The binder covered a largely helical face of a bacterial nucleotidyltransferase domain-containing protein, where nonpolar side chains lay among polar and charged ones.

Target sequence: MHKEIFAKITNYFSLRQEVVAVYIFGSYAAGKERLLSDIDIALLIDPEKAGELNKLQTRYLVSLSKETRKDIDIVIMNTAGEELLKQIYENGNCILVNNADKLTVFNMVSFSKIADFAYYKNRMQAGVIRSIIGEPSIG

Starting binder, a helical miniprotein of 72 residues: SEERLSDEELLEILKEMFEANADEIEEYFRGGDEEGRELYRLWRELIDALKSDSSSEEINEAAERFMRGLLS

In silico complex, binder last:
């Protein structure tokens, strides 16, 4: 259990008002880390409170590498592709929530895209209509 | 030109979208064996959280459980 390392990460980010939420994913979240494994961190950022993201990310990397004595890999969820978000949601653990409203909105939008509700709805609607009322009426 | 929606307004729209899909998605999951039953249970928990006076944290926790089940 990496309770002490995760506590250092949450303590660091809990003071950052631009940080909405923090996930640990990858090998550390799965308990499959090796001695040289990176700690994979995903951050949801509030763009209204963030300054220059590149400078922030560099500052985070330097500070957390020093405190944890581990290699740190940070991704910004706001611009992450769908496949990366799937990895974070499937295998990650949310260890800090600074703003639950913004996190929930972001996650629900992401989930609607990943689930492709329009695709499922079209296929299910056609199947349900056929099974309930027979051959599709034009109505 | 685009008007920015508040977090509350976005969440309300998302609740409506999920509720509009509920009956059709429920039918999709009902046909499965053990895996489909678990996804249906997780879906029901999410829908119940969206329809009730649940906190954003509770809604998010239910949504993450459902998504993790769907992706696995």

All structures and effects described here came from computational prediction, not measurement, and real binding may differ.

## Design 1

The mutations p.Glu2Phe/p.Leu70Tyr yielded a binder predicted to grip the target more firmly than the starting design. In helix 3, Leu70 had touched target Ala115, and the larger tyrosine also reached Ile114. Neither residue at loop position 2 made a lasting contact. The wider nonpolar coverage may have helped, but the mutations were not tested separately. Both were retained in what became the current lead.

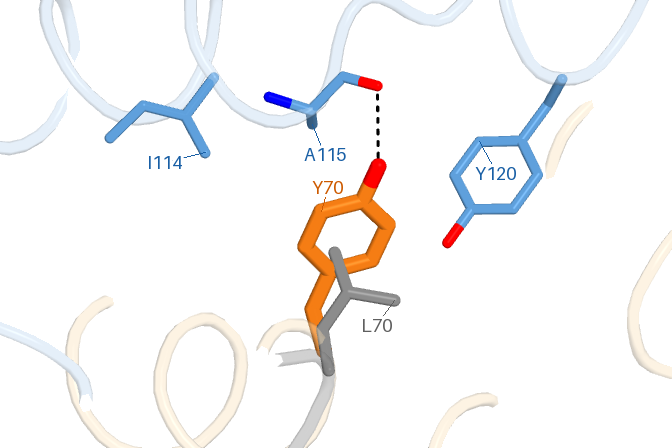
Binder p.Leu70Tyr, with the old side chain gray, the new one orange, and target Ile114, Ala115 and Tyr120 blue. Only one of the repeated predictions is pictured each time, with dashes for its possible hydrogen bonds; only those that persist from model to model count as bonds in the text.

## Design 2

In the binder, p.Glu64Arg greatly weakened predicted binding. Glu64, in helix 3, had hydrogen-bonded to target Tyr23 and Asn107; with arginine, the complex could not be modelled reliably. A long, positive donor probably could not replace a carboxylate that accepted hydrogen bonds. Glutamate stayed.

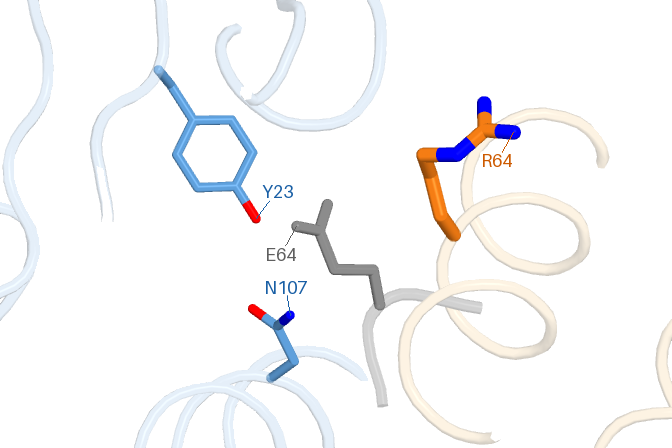
Binder p.Glu64Arg with target Tyr23 and Asn107.

## Design 3

With p.Leu10Gln, predicted binding rose sharply. Leucine and glutamine both rested against target Val105 from helix 1, while binder Phe2 gained contact with target Val109. These small differences did not readily explain so large a gain. Gln10 was carried forward.

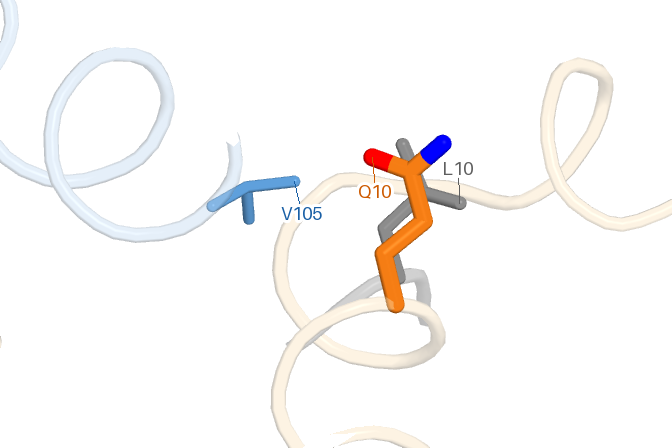
Binder p.Leu10Gln beside target Val105.

## Design 4

Between the current lead and the p.Glu24Asp variant, neither was clearly the better predicted binder. This helix 1 position made no persistent target contact with either acid, so shortening it presumably mattered little. Glu24 remained.

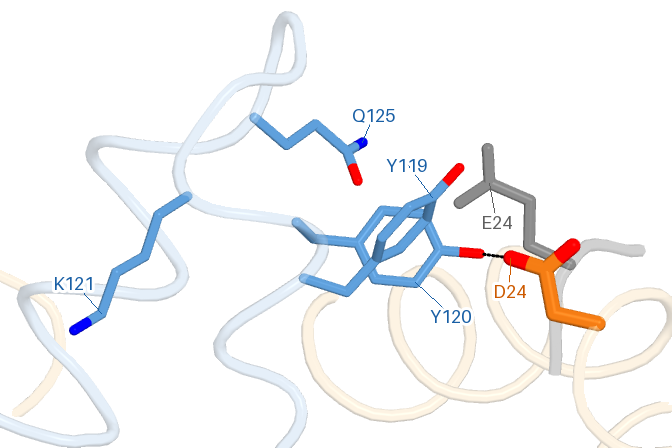
Binder p.Glu24Asp with target Tyr119, Tyr120, Lys121 and Gln125.

## Design 5

The mutation p.Phe18Tyr was computed to be favorable for binding. In helix 1, Phe18 had lain against target Met108, Ser112 and Phe117. Tyrosine kept Met108 and Ser112 and added a hydrogen bond to the Met108 backbone. Its hydroxyl probably anchored a ring that already suited the site, and Tyr18 joined the current lead.

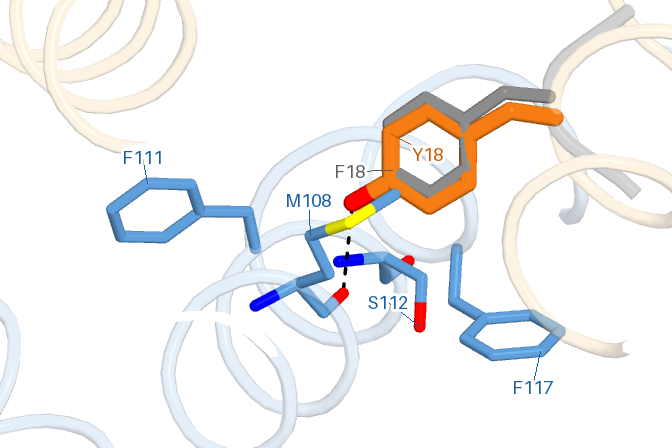
Binder p.Phe18Tyr among target Met108, Phe111, Ser112 and Phe117.

## Design 6

With p.Lys15Arg present, the binder's hold was expected to stay about the same. Lys15, in helix 1, had only grazed target Met108, and arginine found no regular partner. The exchange preserved the charge at a peripheral position and was not adopted.

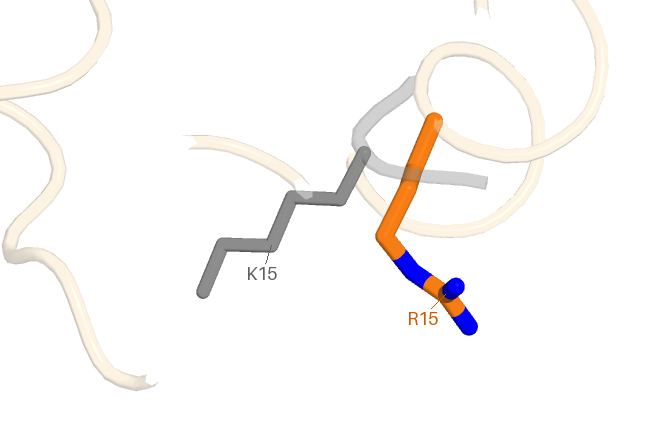
Binder p.Lys15Arg, with no target residue near enough to draw.

## Design 7

Introducing p.Arg68Tyr gave a binder predicted to grip less firmly than the current lead. From helix 3, Arg68 had hydrogen-bonded to the backbone of target Glu90 and Gly92. Tyrosine lay against Lys86, Tyr89 and Glu90 without those bonds, and binder Glu64 lost its bond to target Asn107. Added packing apparently could not replace a guanidinium donating to backbone carbonyls, so arginine was kept.

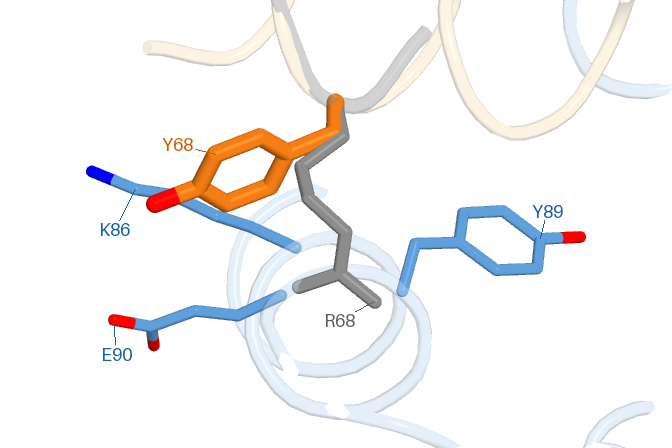
Binder p.Arg68Tyr near target Lys86, Tyr89 and Glu90, with the old binder superposed on the new pose.

## Design 8

Together, p.Tyr28Val/p.Leu71Phe weakened modelled binding. In helix 1, valine lost the contact Tyr28 had made with target Arg123. At the end of helix 3, phenylalanine kept Leu71's contacts with target Lys86 and Tyr89 but exchanged Glu90 for Ile114, while binder Tyr70 moved from target Ala115 to Phe111. Either the smaller or the bulkier side chain could have been responsible, and both were dropped.

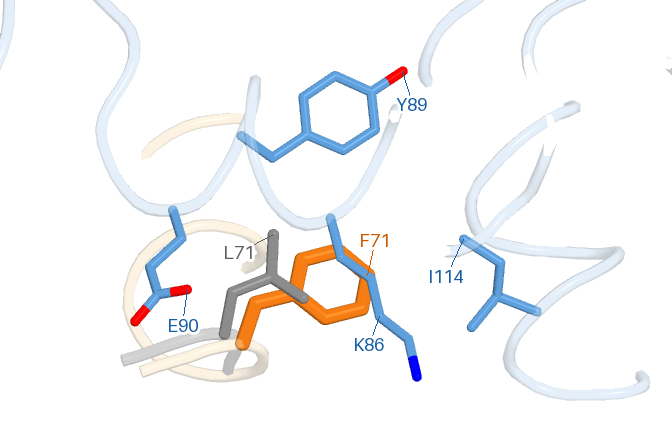
Binder p.Leu71Phe near target Lys86, Tyr89, Glu90 and Ile114, with the old binder superposed on the new pose.

## Design 9

For p.Asp7Val/p.Ala63Leu, predicted binding went up. Asp7, in helix 1, had formed a salt bridge with target Lys102 but also sat near the like-charged Asp101; valine touched both without carrying a charge. In helix 3, Ala63 had reached only target Phe111, whereas leucine also met Asn107 and Met108. Relief of repulsion, fuller packing or both may have outweighed the lost salt bridge. The pair entered the current lead.

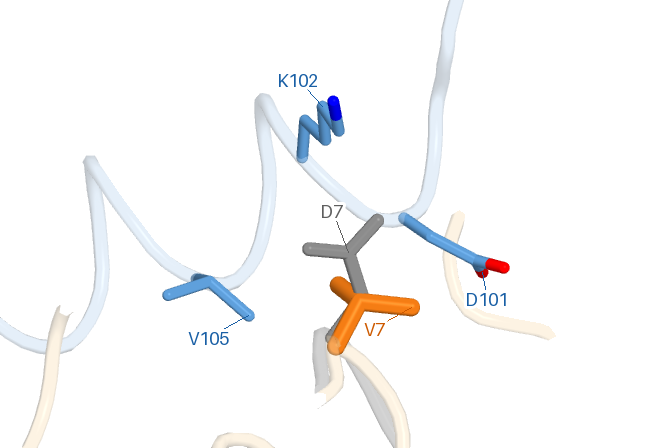
Binder p.Asp7Val near target Asp101, Lys102 and Val105, with the old binder superposed on the new pose.

## Design 10

Of the current lead and the p.Phe2Glu/p.Leu14Tyr variant, the better predicted binder was the current lead. Phe2 had by now settled against target Val105, Val109 and Ile132, contacts that glutamate lost. In helix 1, Tyr14 kept leucine's contacts with target Val105, Met108 and Val109 and added Tyr120 and Ile133. Uncovering the nonpolar patch may have been costly, though crowding by tyrosine could not be excluded. Neither mutation was kept.

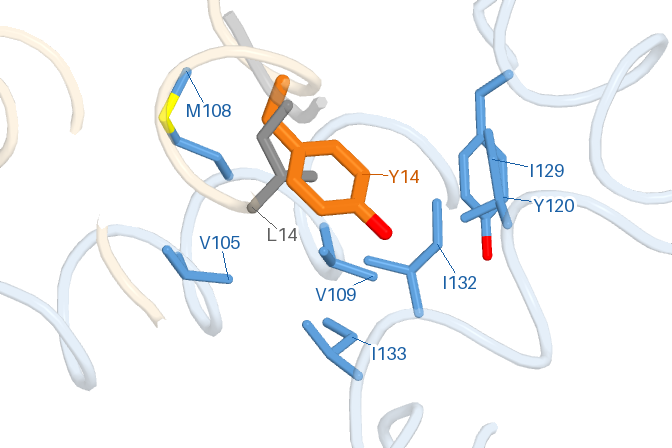
Binder p.Leu14Tyr with target Val105, Met108, Val109, Tyr120 and Ile133 among its neighbors.

## Design 11

The mutation p.Glu57Ile had no clear effect on computed binding. Glu57, early in helix 3, had brushed target Ala100 and Thr104. Isoleucine settled against Val97 and Ala100, but binder Phe2 lost target Ile132 and binder Met17 lost Ile129. Gains and losses may have cancelled, and Glu57 stayed.

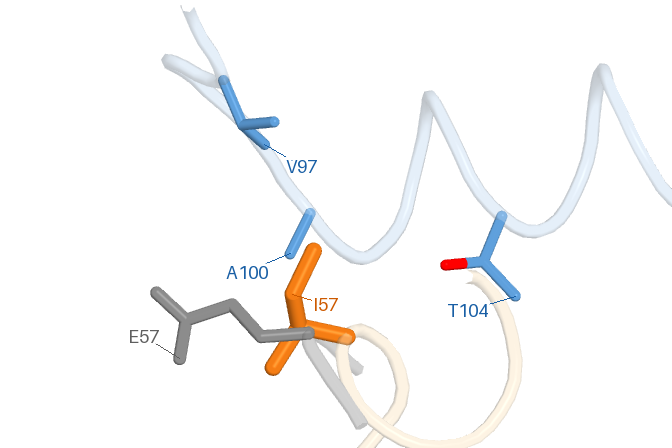
Binder p.Glu57Ile beside target Val97, Ala100 and Thr104.

## Design 12

Given p.Asn21Met, the binder's predicted hold remained much as before. Asn21, in helix 1, had touched target Phe117, and the longer methionine also reached Tyr120 and Lys121. Extra contact by a flexible side chain seemed to add little here, and asparagine was retained.

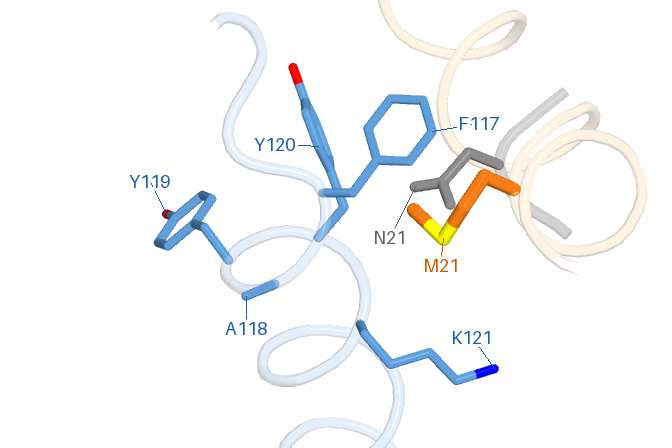
Binder p.Asn21Met beside the target stretch from Phe117 to Lys121.

## Design 13

The mutations p.Glu3Ala/p.Leu50Met produced a binder expected to grip about as firmly as the current lead. Loop position 3 stayed clear of the target with either residue. In helix 2, methionine met target Met108 as leucine had, plausibly an even exchange of nonpolar side chains. Neither was carried forward.

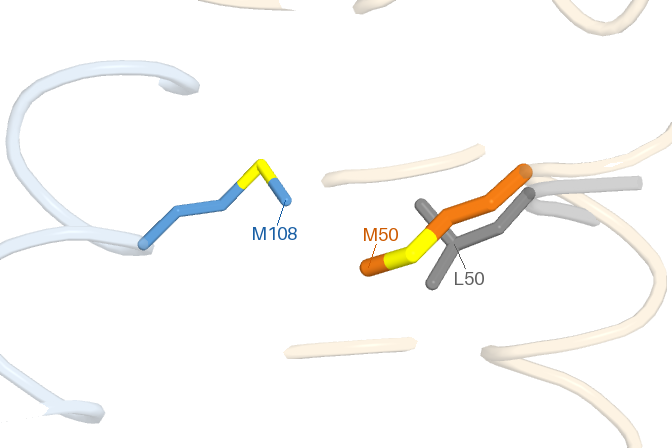
Binder p.Leu50Met beside target Met108.

## Design 14

In helix 1, p.Met17Val left predicted binding essentially unchanged. Methionine had spanned target Ser112, Phe117, Ile129 and Ile132, whereas the shorter valine reached only Phe117. The lost contacts apparently contributed little, though the structures did not show why. Met17 stayed.

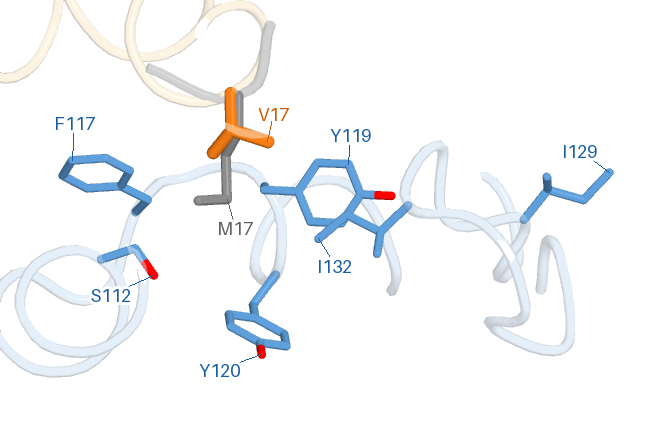
Binder p.Met17Val with nearby target residues including Ser112, Phe117, Ile129 and Ile132.

## Design 15

With p.Leu14Pro/p.Tyr18Arg, predicted binding fell steeply. Leu14 had covered target Val105, Met108 and Val109, but proline only skimmed Met108. Arginine lost Tyr18's backbone hydrogen bond and its contacts with target Met108, Phe111 and Phe117, and the binder shifted on the target. Proline may have distorted helix 1, and a charge probably suited this nonpolar site poorly. Their effects were not separated, and both were discarded.

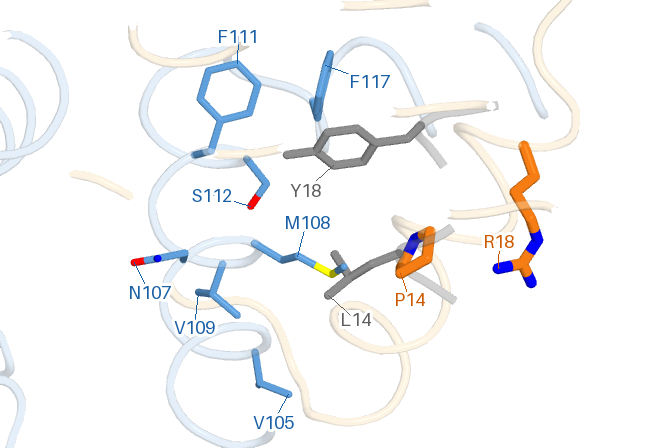
Binder p.Leu14Pro/p.Tyr18Arg with target residues including Val105, Met108, Val109, Phe111 and Phe117.

## Design 16

Comparing the current lead with the p.Tyr18Gly/p.Glu24Pro variant, the predictions strongly preferred the current lead. Glycine lost all of Tyr18's packing and its bond to the target Met108 backbone, while proline lost Glu24's faint contact with target Ala118. Both residues also tend to destabilize helices, so the missing ring may not have been the only cause. Neither was adopted.

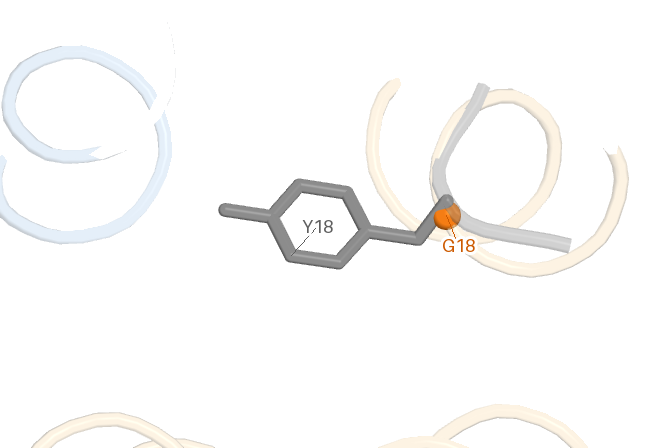
Binder p.Tyr18Gly, with the old binder superposed on the new pose and no target residue near enough to draw.

## What the target favored

The best overall was design 9, carrying p.Glu2Phe/p.Asp7Val/p.Leu10Gln/p.Phe18Tyr/p.Ala63Leu/p.Leu70Tyr. It was predicted to bind far better than the start, with a confidently modelled interface.

Final sequence: SFERLSVEEQLEILKEMYEANADEIEEYFRGGDEEGRELYRLWRELIDALKSDSSSEEINEALERFMRGYLS

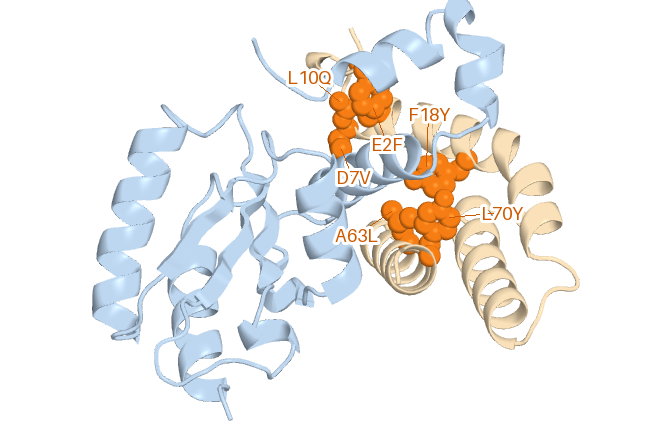
The final complex, with the target pale blue, the binder pale orange and side chains differing from the start as orange spheres.

The predictions favored nonpolar cover of target Val105, Met108, Val109 and Phe111, supplied by binder Phe2, Leu14, Tyr18 and Leu63. Position 18 did best with a ring that also hydrogen-bonded to the target backbone, and position 10 with glutamine, for unclear reasons. Uncharged Val7 beside target Asp101 and aromatic Tyr70 beside target Ala115 belonged to favored pairs, as did Phe2 and Leu63, so their individual worth remained uncertain.

On helix 3, the predictions favored an acceptor, Glu64, facing target Tyr23 and Asn107, and a donor, Arg68, facing the backbone of target Glu90 and Gly92. They argued against replacing these polar partners, and against combining loss of the Tyr18 ring with proline in helix 1. Added contacts alone, as at binder positions 21 and 57, brought no predicted gain.